The starting design is an antibody Fv modelled against a lysozyme from the Pseudomonas syringae group, or possibly one domain of it.

Target: MSTIKKGIDLSHFQGDIDFKKVFEAGIEYAFIKTTEGATVQDNKYTTYRTDARAVGIKTGAYHYFRALSSSPEAQRDNIVSTLTAAGFDASTEFFCNRCGARG

Starting design: VH: QVQLVQSGGGVVQPRRSLRLSCAASGFDLLVYDMHWVRQAPGKGLEWVAVILQFSTNAYYADSVKGRFTVSRDNSKNTLYLQMNSLRAEDTSVYYCARDNRGISYSPNPEGYLSTWGQGTLVTVSS VL: QPVLTQPPSASGSPGQRVTISCSGSSSNFADLPVNWYQQLPGTAPKLLIYSNDKRASGVPDRFSGSKSGTSASLAISGLQSEDEAVYYCAAFDEHITPTTVFGGGTKLTVL

A model of the two together, with the target as the first chain:
Amino acid sequence: MSTIKKGIDLSHFQGDIDFKKVFEAGIEYAFIKTTEGATVQDNKYTTYRTDARAVGIKTGAYHYFRALSSSPEAQRDNIVSTLTAAGFDASTEFFCNRCGARG
Amino acid sequence: QVQLVQSGGGVVQPRRSLRLSCAASGFDLLVYDMHWVRQAPGKGLEWVAVILQFSTNAYYADSVKGRFTVSRDNSKNTLYLQMNSLRAEDTSVYYCARDNRGISYSPNPEGYLSTWGQGTLVTVSS
Amino acid sequence: QPVLTQPPSASGSPGQRVTISCSGSSSNFADLPVNWYQQLPGTAPKLLIYSNDKRASGVPDRFSGSKSGTSASLAISGLQSEDEAVYYCAAFDEHITPTTVFGGGTKLTVL
């Protein structure tokens, strides 16, 4: 019998998070904000990624797409540089670049 | 059967304090962003505050910063609004509301208020 | 924070189509999904439209939403007397801090 997989979306606005409590709530996936638009990086991405994985929560990254304020190319460059620096591994981690506002 | 049942309102004098409660059933409060929204008599909706999922971080409208505090008691599955230094302009019906930002099958950074409590009237008068 | 501006009132006769506008004061609003809430007299608000144009569960298809740039619109076709309510546009903005903003509300009268 399949079960519905539970995930949450995180960004630096959550501040300090007790990922043990997240795990105990039955959360299996954490989608963690990496970037927004062409210029913003979320400064909690690496910390949340490390802490979530330490308790057995699978991680993904998400980009908050800004359709009207910057080009897709500039946003892709922001995503790629940020994920590369963090050691993102597409073979074991999820990415979504279509979350959030769409013009 | 997601429900938010509010209590704790009433008539209170200026500069006094009052705590509103919002008891949740059918879901875990810790897992969702939770909001307070108020409506002064005959006026529109005014956002007051949010407390974020899995966090004690809360954010406030300028009109209430420093006076109001949002918290939750996870053991009672209850959201609170502590209102200090109350003013006449705080007179409103206060609503708690659950944000869509919570458990999801895919990333969803969009926030909207999918479930509302019934409202609690707070009247600040001498 | 963007300021959302709505007309204070709107009216129509039964069976007609009415639209209610919502405009934002900042370029940031152009990137934000817009939601609409219906508030019947004496009741809590209810989600009507989310993500610019998606109807909440149980909302009739005569309610529709749209957004272009800094302007959003709620349309109600086949107007009925029970549609008499106040309608609020709203947006969630976390660009600086997580905040929900509401428009001033539009009181719809069915004549």

All structures and binding changes here are computed predictions, not laboratory measurements. Numbering is sequential along each chain, and residues without a chain label belong to the target.

In CDR-H2, heavy-chain F54 rests in a hydrophobic patch formed by I8, V22, A25 and I27, while heavy-chain L52, S55, N57 and Y59 gather around the target's F13 and Q14. CDR-H3 lies along the target's first strand, with heavy-chain S104 making a backbone hydrogen bond to G7. The light-chain loops reach F13, E36, R66, L68 and A101 on the target. This design is the first parent sequence.

## Variant 1

The heavy-chain mutations are L to H at position 52, which contacts F13 and Q14, and S to Q at position 55, which hydrogen-bonds to the Q14 backbone. The variant is predicted to bind far worse. Both new residues form hydrogen bonds, but heavy-chain N57 loses F13 and Q14, and heavy-chain F54 loses I27. The new bonds may come at the expense of the loop's fit.

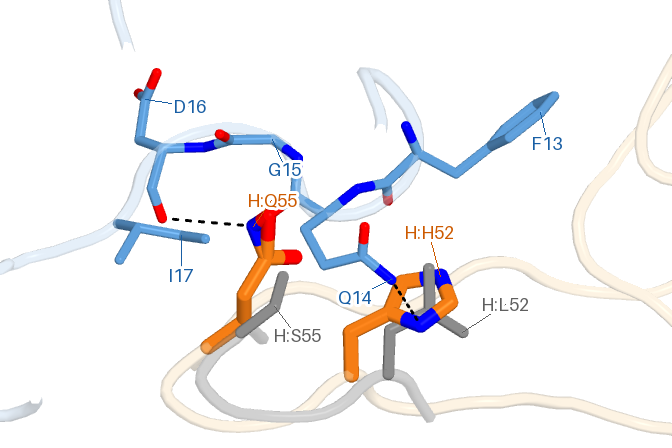
Heavy-chain L52H and S55Q near target F13, Q14 and D16, with old side chains gray, new ones orange and target residues blue. Only one of the repeated predictions is pictured each time, with dashes for its possible hydrogen bonds; the discussion ignores those that don't recur across predictions.

## Variant 2

Heavy-chain F to L at position 54, in the hydrophobic patch, joins light-chain N to D at position 28, which hydrogen-bonds to R66. The pair is predicted to be deleterious. Leucine keeps I8 and V22 but misses A25 and I27, and aspartate only grazes R66. Either loss could be responsible.

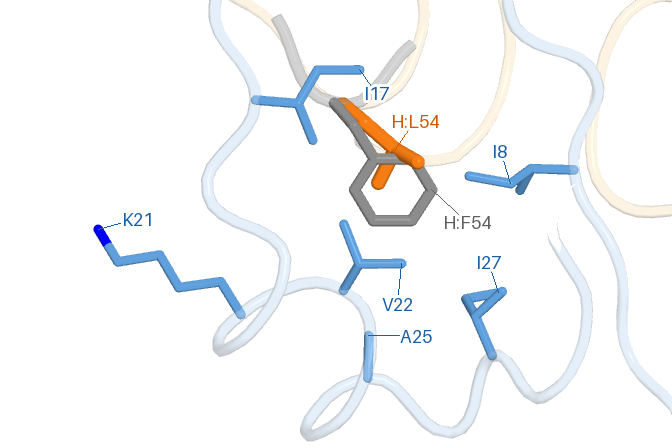
Heavy-chain F54L among target I8, V22, A25 and I27.

## Variant 3

Two heavy-chain sites change: S to H at position 55, bonded to Q14, and G to H at position 102, which skims G7 and I8. Predicted binding is far worse. The complex cannot be placed with confidence, so crowding at these formerly small residues is only a possibility.

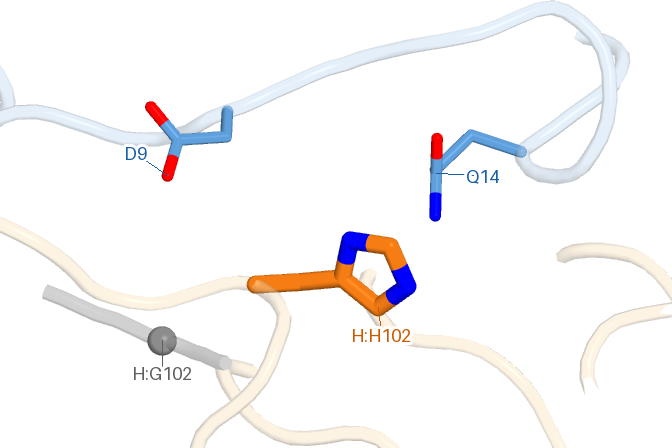
Heavy-chain G102H with target D9 and Q14.

## Variant 4

Heavy-chain P to D at position 109 replaces a contact with C99 and G100, and light-chain D to G at position 31 replaces one with R66 and L68. The combination is predicted to be neutral and is not kept. Neither new residue makes a firm contact, and several nearby interactions disappear, while heavy-chain L30 gains K21. The lost contacts appear dispensable or offset in this pose.

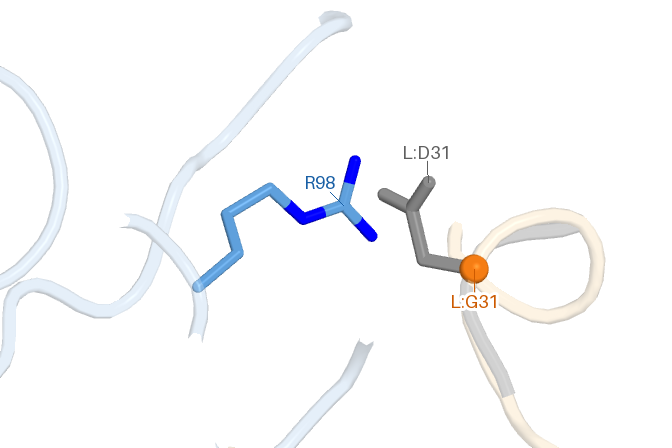
Light-chain D31G near target R98, with the old binder overlaid on the new pose.

## Variant 5

The heavy-chain mutations are S to V at position 104, backbone-bonded to G7, and P to D at position 107, which lies against F31, C96 and C99. The variant is predicted to bind better and becomes the parent sequence.

The pose shifts. Valine keeps the backbone bond and adds packing with G7, I8 and F31, while aspartate just reaches I4. Heavy-chain L30 gains K21 and light-chain E94 forms a salt bridge with R102, although some contacts with K6, D9 and A101 are lost. Valine's branched, nonpolar side chain plausibly suits pairing with a strand, but removing proline may also let the loop resettle.

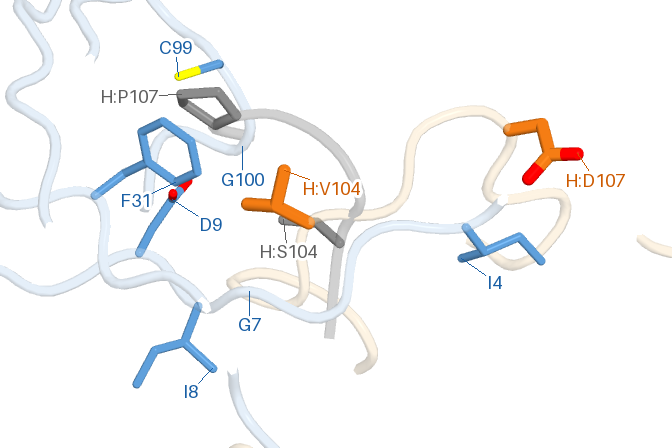
Heavy-chain S104V and P107D with target I4, G7, I8 and F31.

## Variant 6

Heavy-chain F to W at position 54 enlarges the ring in the hydrophobic patch, and heavy-chain D to I at position 107 alters a faint contact with I4. Together they are predicted to be deleterious. Isoleucine reaches F31, but tryptophan misses I27, heavy-chain L30 loses K21 and light-chain E94 loses F13. These scattered losses may outweigh the gains, which include a salt bridge from heavy-chain R101 to D9.

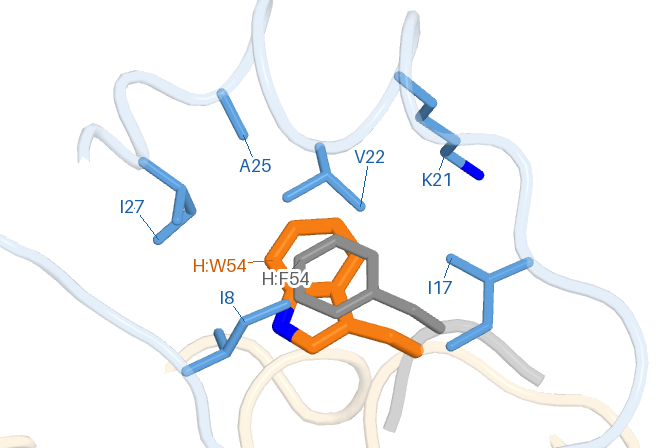
Heavy-chain F54W among target I8, V22, A25 and I27.

## Variant 7

Heavy-chain G to D at position 111, which has no stable target contact, accompanies light-chain T to S at position 97, which brushes F13. The pair is predicted to be beneficial and is carried into the parent sequence. Aspartate forms a salt bridge with K6, serine still only brushes F13, and light-chain D31 loses a hydrogen bond to R98. The new charge pair is the likelier cause, though neither mutation is tested alone.

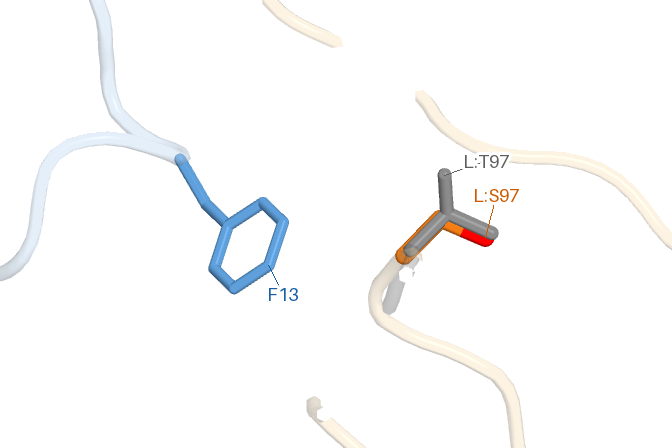
Light-chain T97S beside target F13.

## Variant 8

The light-chain mutations are N to Y at position 28, now only grazing R66, and L to H at position 32, at the edge of Y64. This variant is predicted to bind worse. Tyrosine lies against R66, and histidine packs against Y64 and hydrogen-bonds to it. These added contacts do not explain the decline.

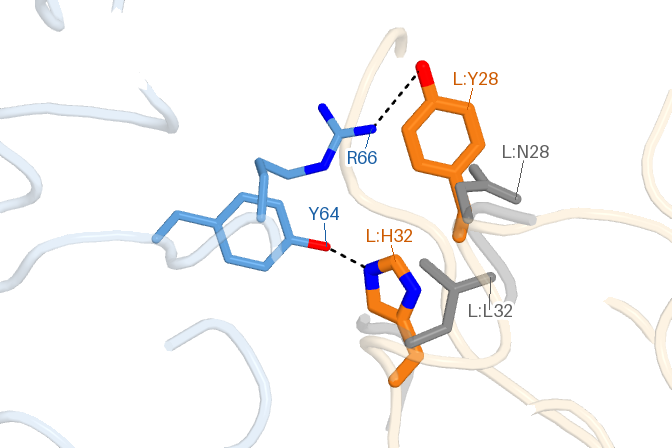
Light-chain N28Y and L32H with target Y64 and R66.

## Variant 9

Heavy-chain G to F at position 102, now backbone-bonded to D9, is paired with light-chain I to Y at position 96, which skims F13. Predicted binding is worse. Phenylalanine contacts K6, I8 and I27 but lacks the D9 bond, and heavy-chain Y105 loses K6. The new tyrosine remains peripheral. Glycine may permit a close backbone approach that a bulky residue prevents.

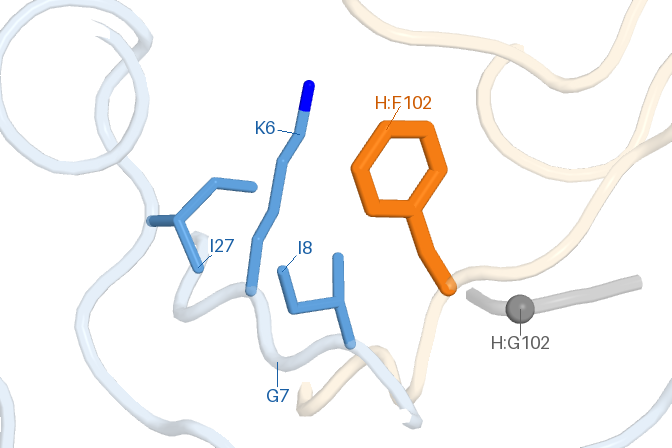
Heavy-chain G102F near target K6, I8 and I27, with the old binder overlaid on the new pose.

## Variant 10

Heavy-chain L to F at position 52 changes the contact with F13 and Q14. Heavy-chain D to E at position 107 lengthens a residue that now touches I4 and hydrogen-bonds twice to the K5 backbone. The result is predicted to be deleterious. Phenylalanine keeps both contacts and adds R102, whereas glutamate retains only I4. The longer acid may fit the K5 backbone poorly, though the larger ring could also contribute.

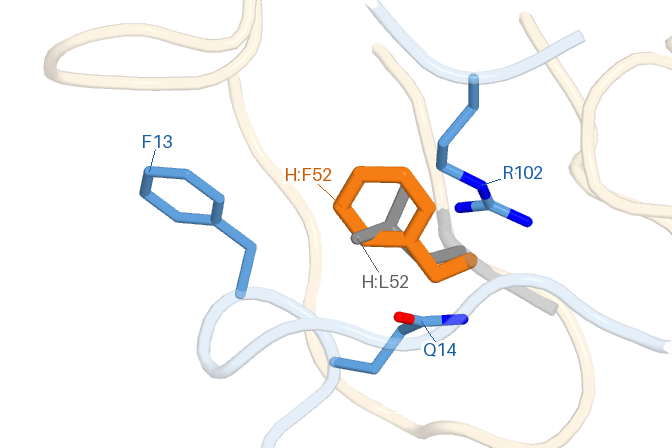
Heavy-chain L52F with target F13, Q14 and R102.

## Variant 11

Light-chain A to L at position 30 and L to I at position 32 alter marginal contacts with the target's L68 and Y64, respectively. The variant is predicted to bind worse. Leucine settles against L68, while isoleucine has no lasting contact. Such small differences offer no clear explanation.

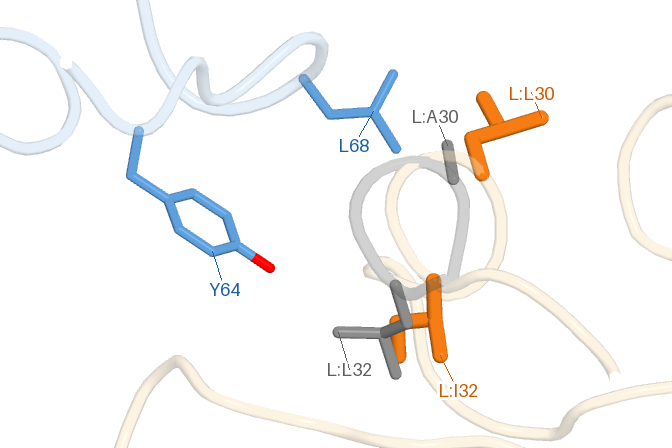
Light-chain A30L and L32I with target Y64 and L68.

## Variant 12

Heavy-chain V to L at position 31, lightly touching K6 and A25, comes with light-chain I to V at position 96, on the fringe of F13. These mutations are predicted to be deleterious. Both new residues stay peripheral, but heavy-chain L30 loses K21, suggesting a disturbance of CDR-H1.

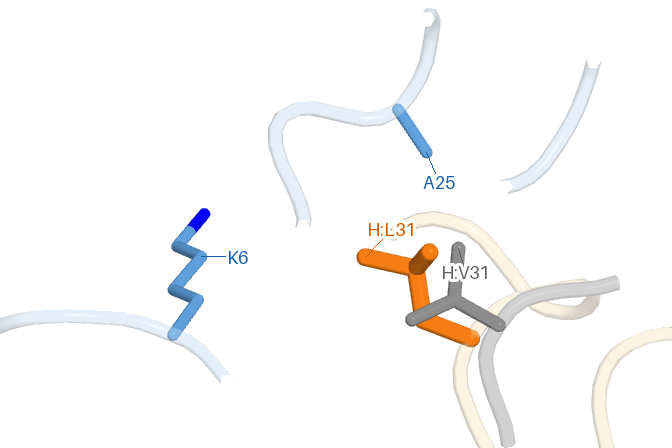
Heavy-chain V31L near target K6 and A25.

## Variant 13

Heavy-chain Y to N at position 105 replaces a residue that contacts K5, K6 and Y29 and hydrogen-bonds to G7 and E28. Light-chain S to V at position 27 changes one that grazes L68. Predicted binding is about the same, and the parent sequence stands. Asparagine touches I4 and hydrogen-bonds to Y29, while the new valine stays marginal. Heavy-chain V104 also engages Y29, which may help compensate for the missing ring.

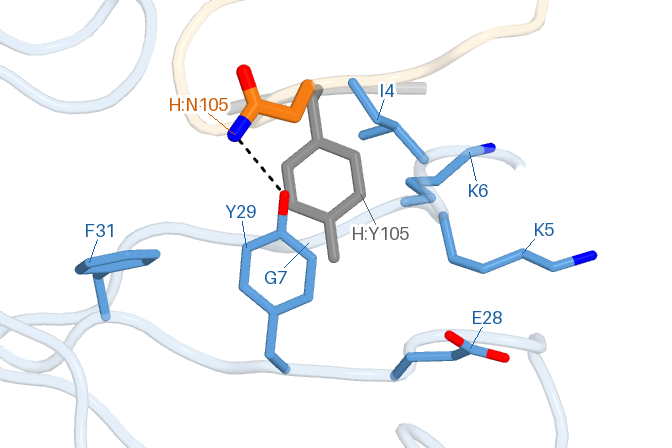
Heavy-chain Y105N with target I4, K5, K6, G7, E28 and Y29.

## Variant 14

Heavy-chain L to N at position 52, against F13 and Q14, joins light-chain P to I at position 33, against A101. The variant is predicted to bind worse. Asparagine trades packing with F13 for a bond to its backbone, isoleucine makes no stable contact, and heavy-chain Y105 loses K6. Lost packing may outweigh gains elsewhere, including a salt bridge from light-chain D93 to R66.

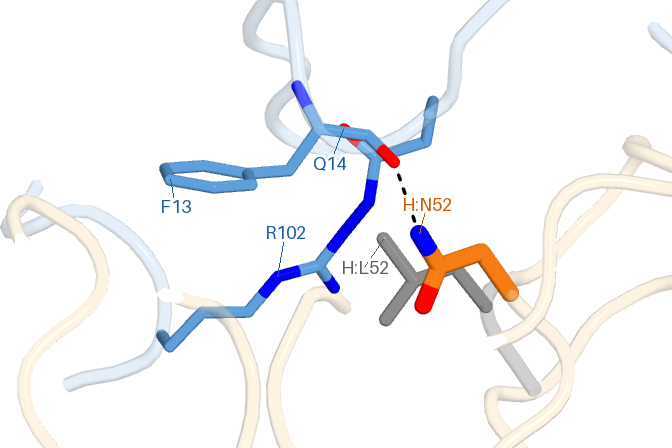
Heavy-chain L52N with target F13, Q14 and R102.

## Variant 15

The heavy-chain mutations are F to Y at position 54, in the hydrophobic patch, and D to Y at position 111, salt-bridged to K6. They are predicted to be strongly deleterious. The patch contacts persist, but the salt bridge disappears, the pose shifts and heavy-chain G102 loses its D9 bond. Both the missing charge pair and a hydroxyl in nonpolar surroundings are plausible causes.

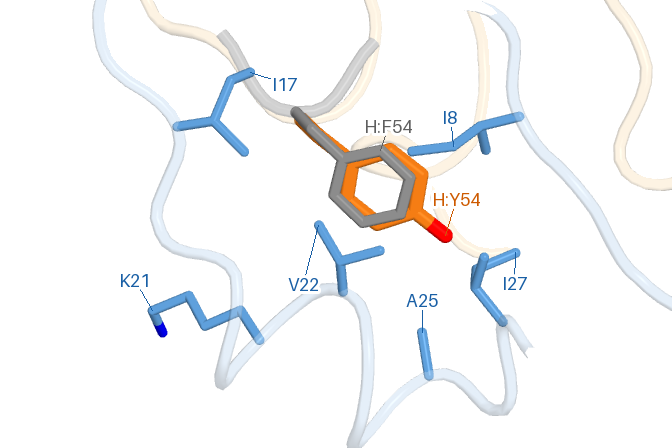
Heavy-chain F54Y among target I8, V22, A25 and I27.

## Variant 16

Heavy-chain F to W at position 54 returns to the hydrophobic patch, now with light-chain E to V at position 94, the salt-bridge partner of R102. The pair is predicted to be neutral and is not retained. Tryptophan keeps all four patch contacts and adds I17, while valine meets Y64 and G103. Extra packing may balance the lost salt bridge.

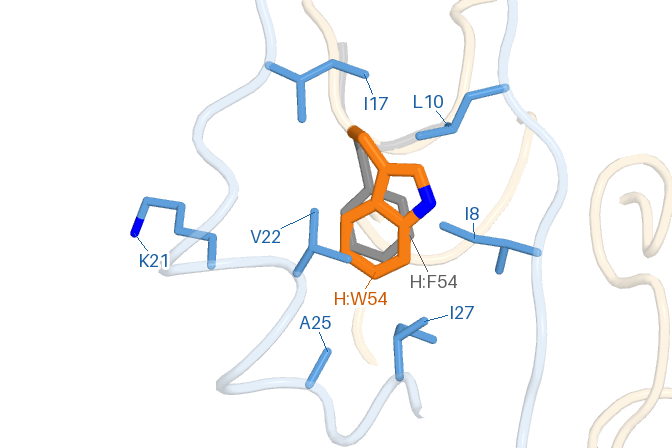
Heavy-chain F54W among target I8, I17, V22, A25 and I27.

## Variant 17

Light-chain D to R at position 31 replaces a residue now salt-bridged to R66 and hydrogen-bonded to the A67 backbone. Light-chain P to I at position 33 again alters the A101 contact. The variant is predicted to bind far worse. Arginine bonds to Y64 but places a positive charge beside R66, and isoleucine only skims G103. Repulsion probably adds to any cost of losing proline.

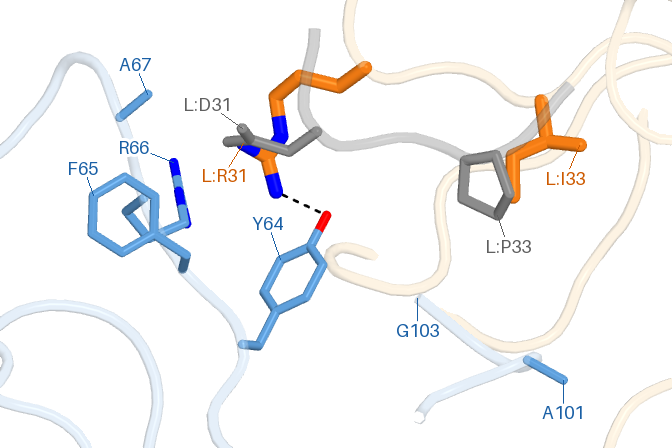
Light-chain D31R and P33I with target Y64, R66, A67, A101 and G103.

## Variant 18

Heavy-chain N to M at position 57, hydrogen-bonded to the F13 backbone, accompanies light-chain E to W at position 94, paired with R102. The combination is predicted to be deleterious. Methionine keeps only Q14, and tryptophan lies against F13 and R102 without a salt bridge. Light-chain D31 and H95 also lose polar bonds, although light-chain D93 gains one to R66. The added bulk apparently does not make up for the lost polar interactions.

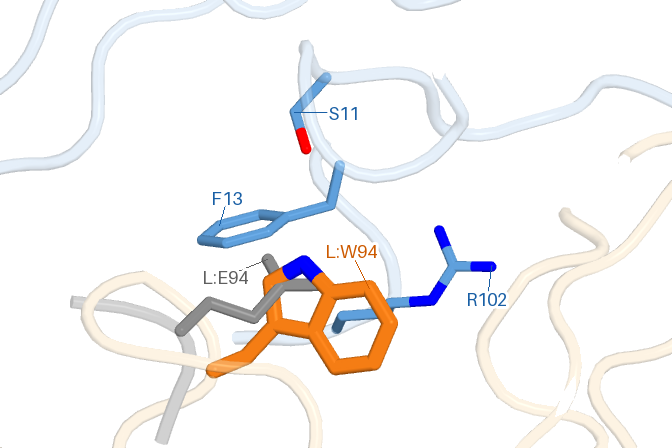
Light-chain E94W with target S11, F13 and R102.

## The final design

The best design is variant 7, which is predicted to bind far better than the starting design. It carries heavy-chain S to V at position 104, P to D at position 107 and G to D at position 111, plus light-chain T to S at position 97.

Final design: VH: QVQLVQSGGGVVQPRRSLRLSCAASGFDLLVYDMHWVRQAPGKGLEWVAVILQFSTNAYYADSVKGRFTVSRDNSKNTLYLQMNSLRAEDTSVYYCARDNRGIVYSDNPEDYLSTWGQGTLVTVSS VL: QPVLTQPPSASGSPGQRVTISCSGSSSNFADLPVNWYQQLPGTAPKLLIYSNDKRASGVPDRFSGSKSGTSASLAISGLQSEDEAVYYCAAFDEHISPTTVFGGGTKLTVL

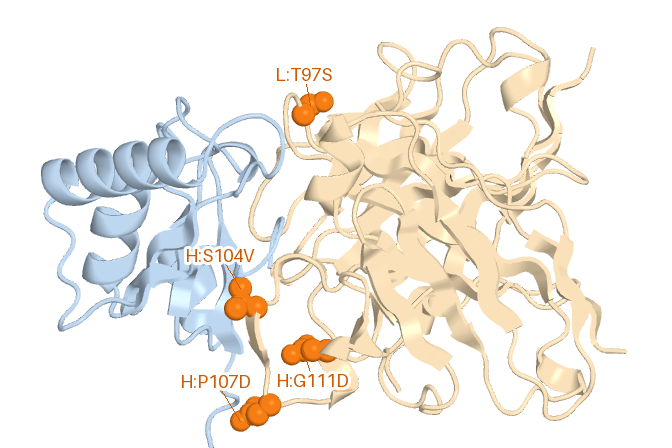
The final complex, with the target pale blue, the binder pale orange and side chains that differ from the start as orange spheres.

Because mutations come in pairs, preferences at single positions are inferences. The predictions favor a CDR-H3 that follows the target's backbone from K5 to D9. On the heavy-chain side, this means glycine at 102, a branched nonpolar valine at 104, a short aspartate at 107, and an aspartate at 111 facing the target's K6. Heavy-chain position 105 appears more tolerant.

In CDR-H2, they favor a nonpolar aromatic ring at heavy-chain position 54, with phenylalanine the safer choice and tryptophan tolerated in one pairing. Heavy-chain L52 and the small hydrogen-bonding heavy-chain S55 and N57 suit the surface around F13 and Q14. Acidic light-chain D31 and E94 complement the target's R66 and R102, though each is removed in one neutral pair, and light-chain P33 covers A101.

The predictions disfavor bulk at heavy-chain positions 55 and 102, positive charge beside R66, and added contacts that cost existing backbone hydrogen bonds.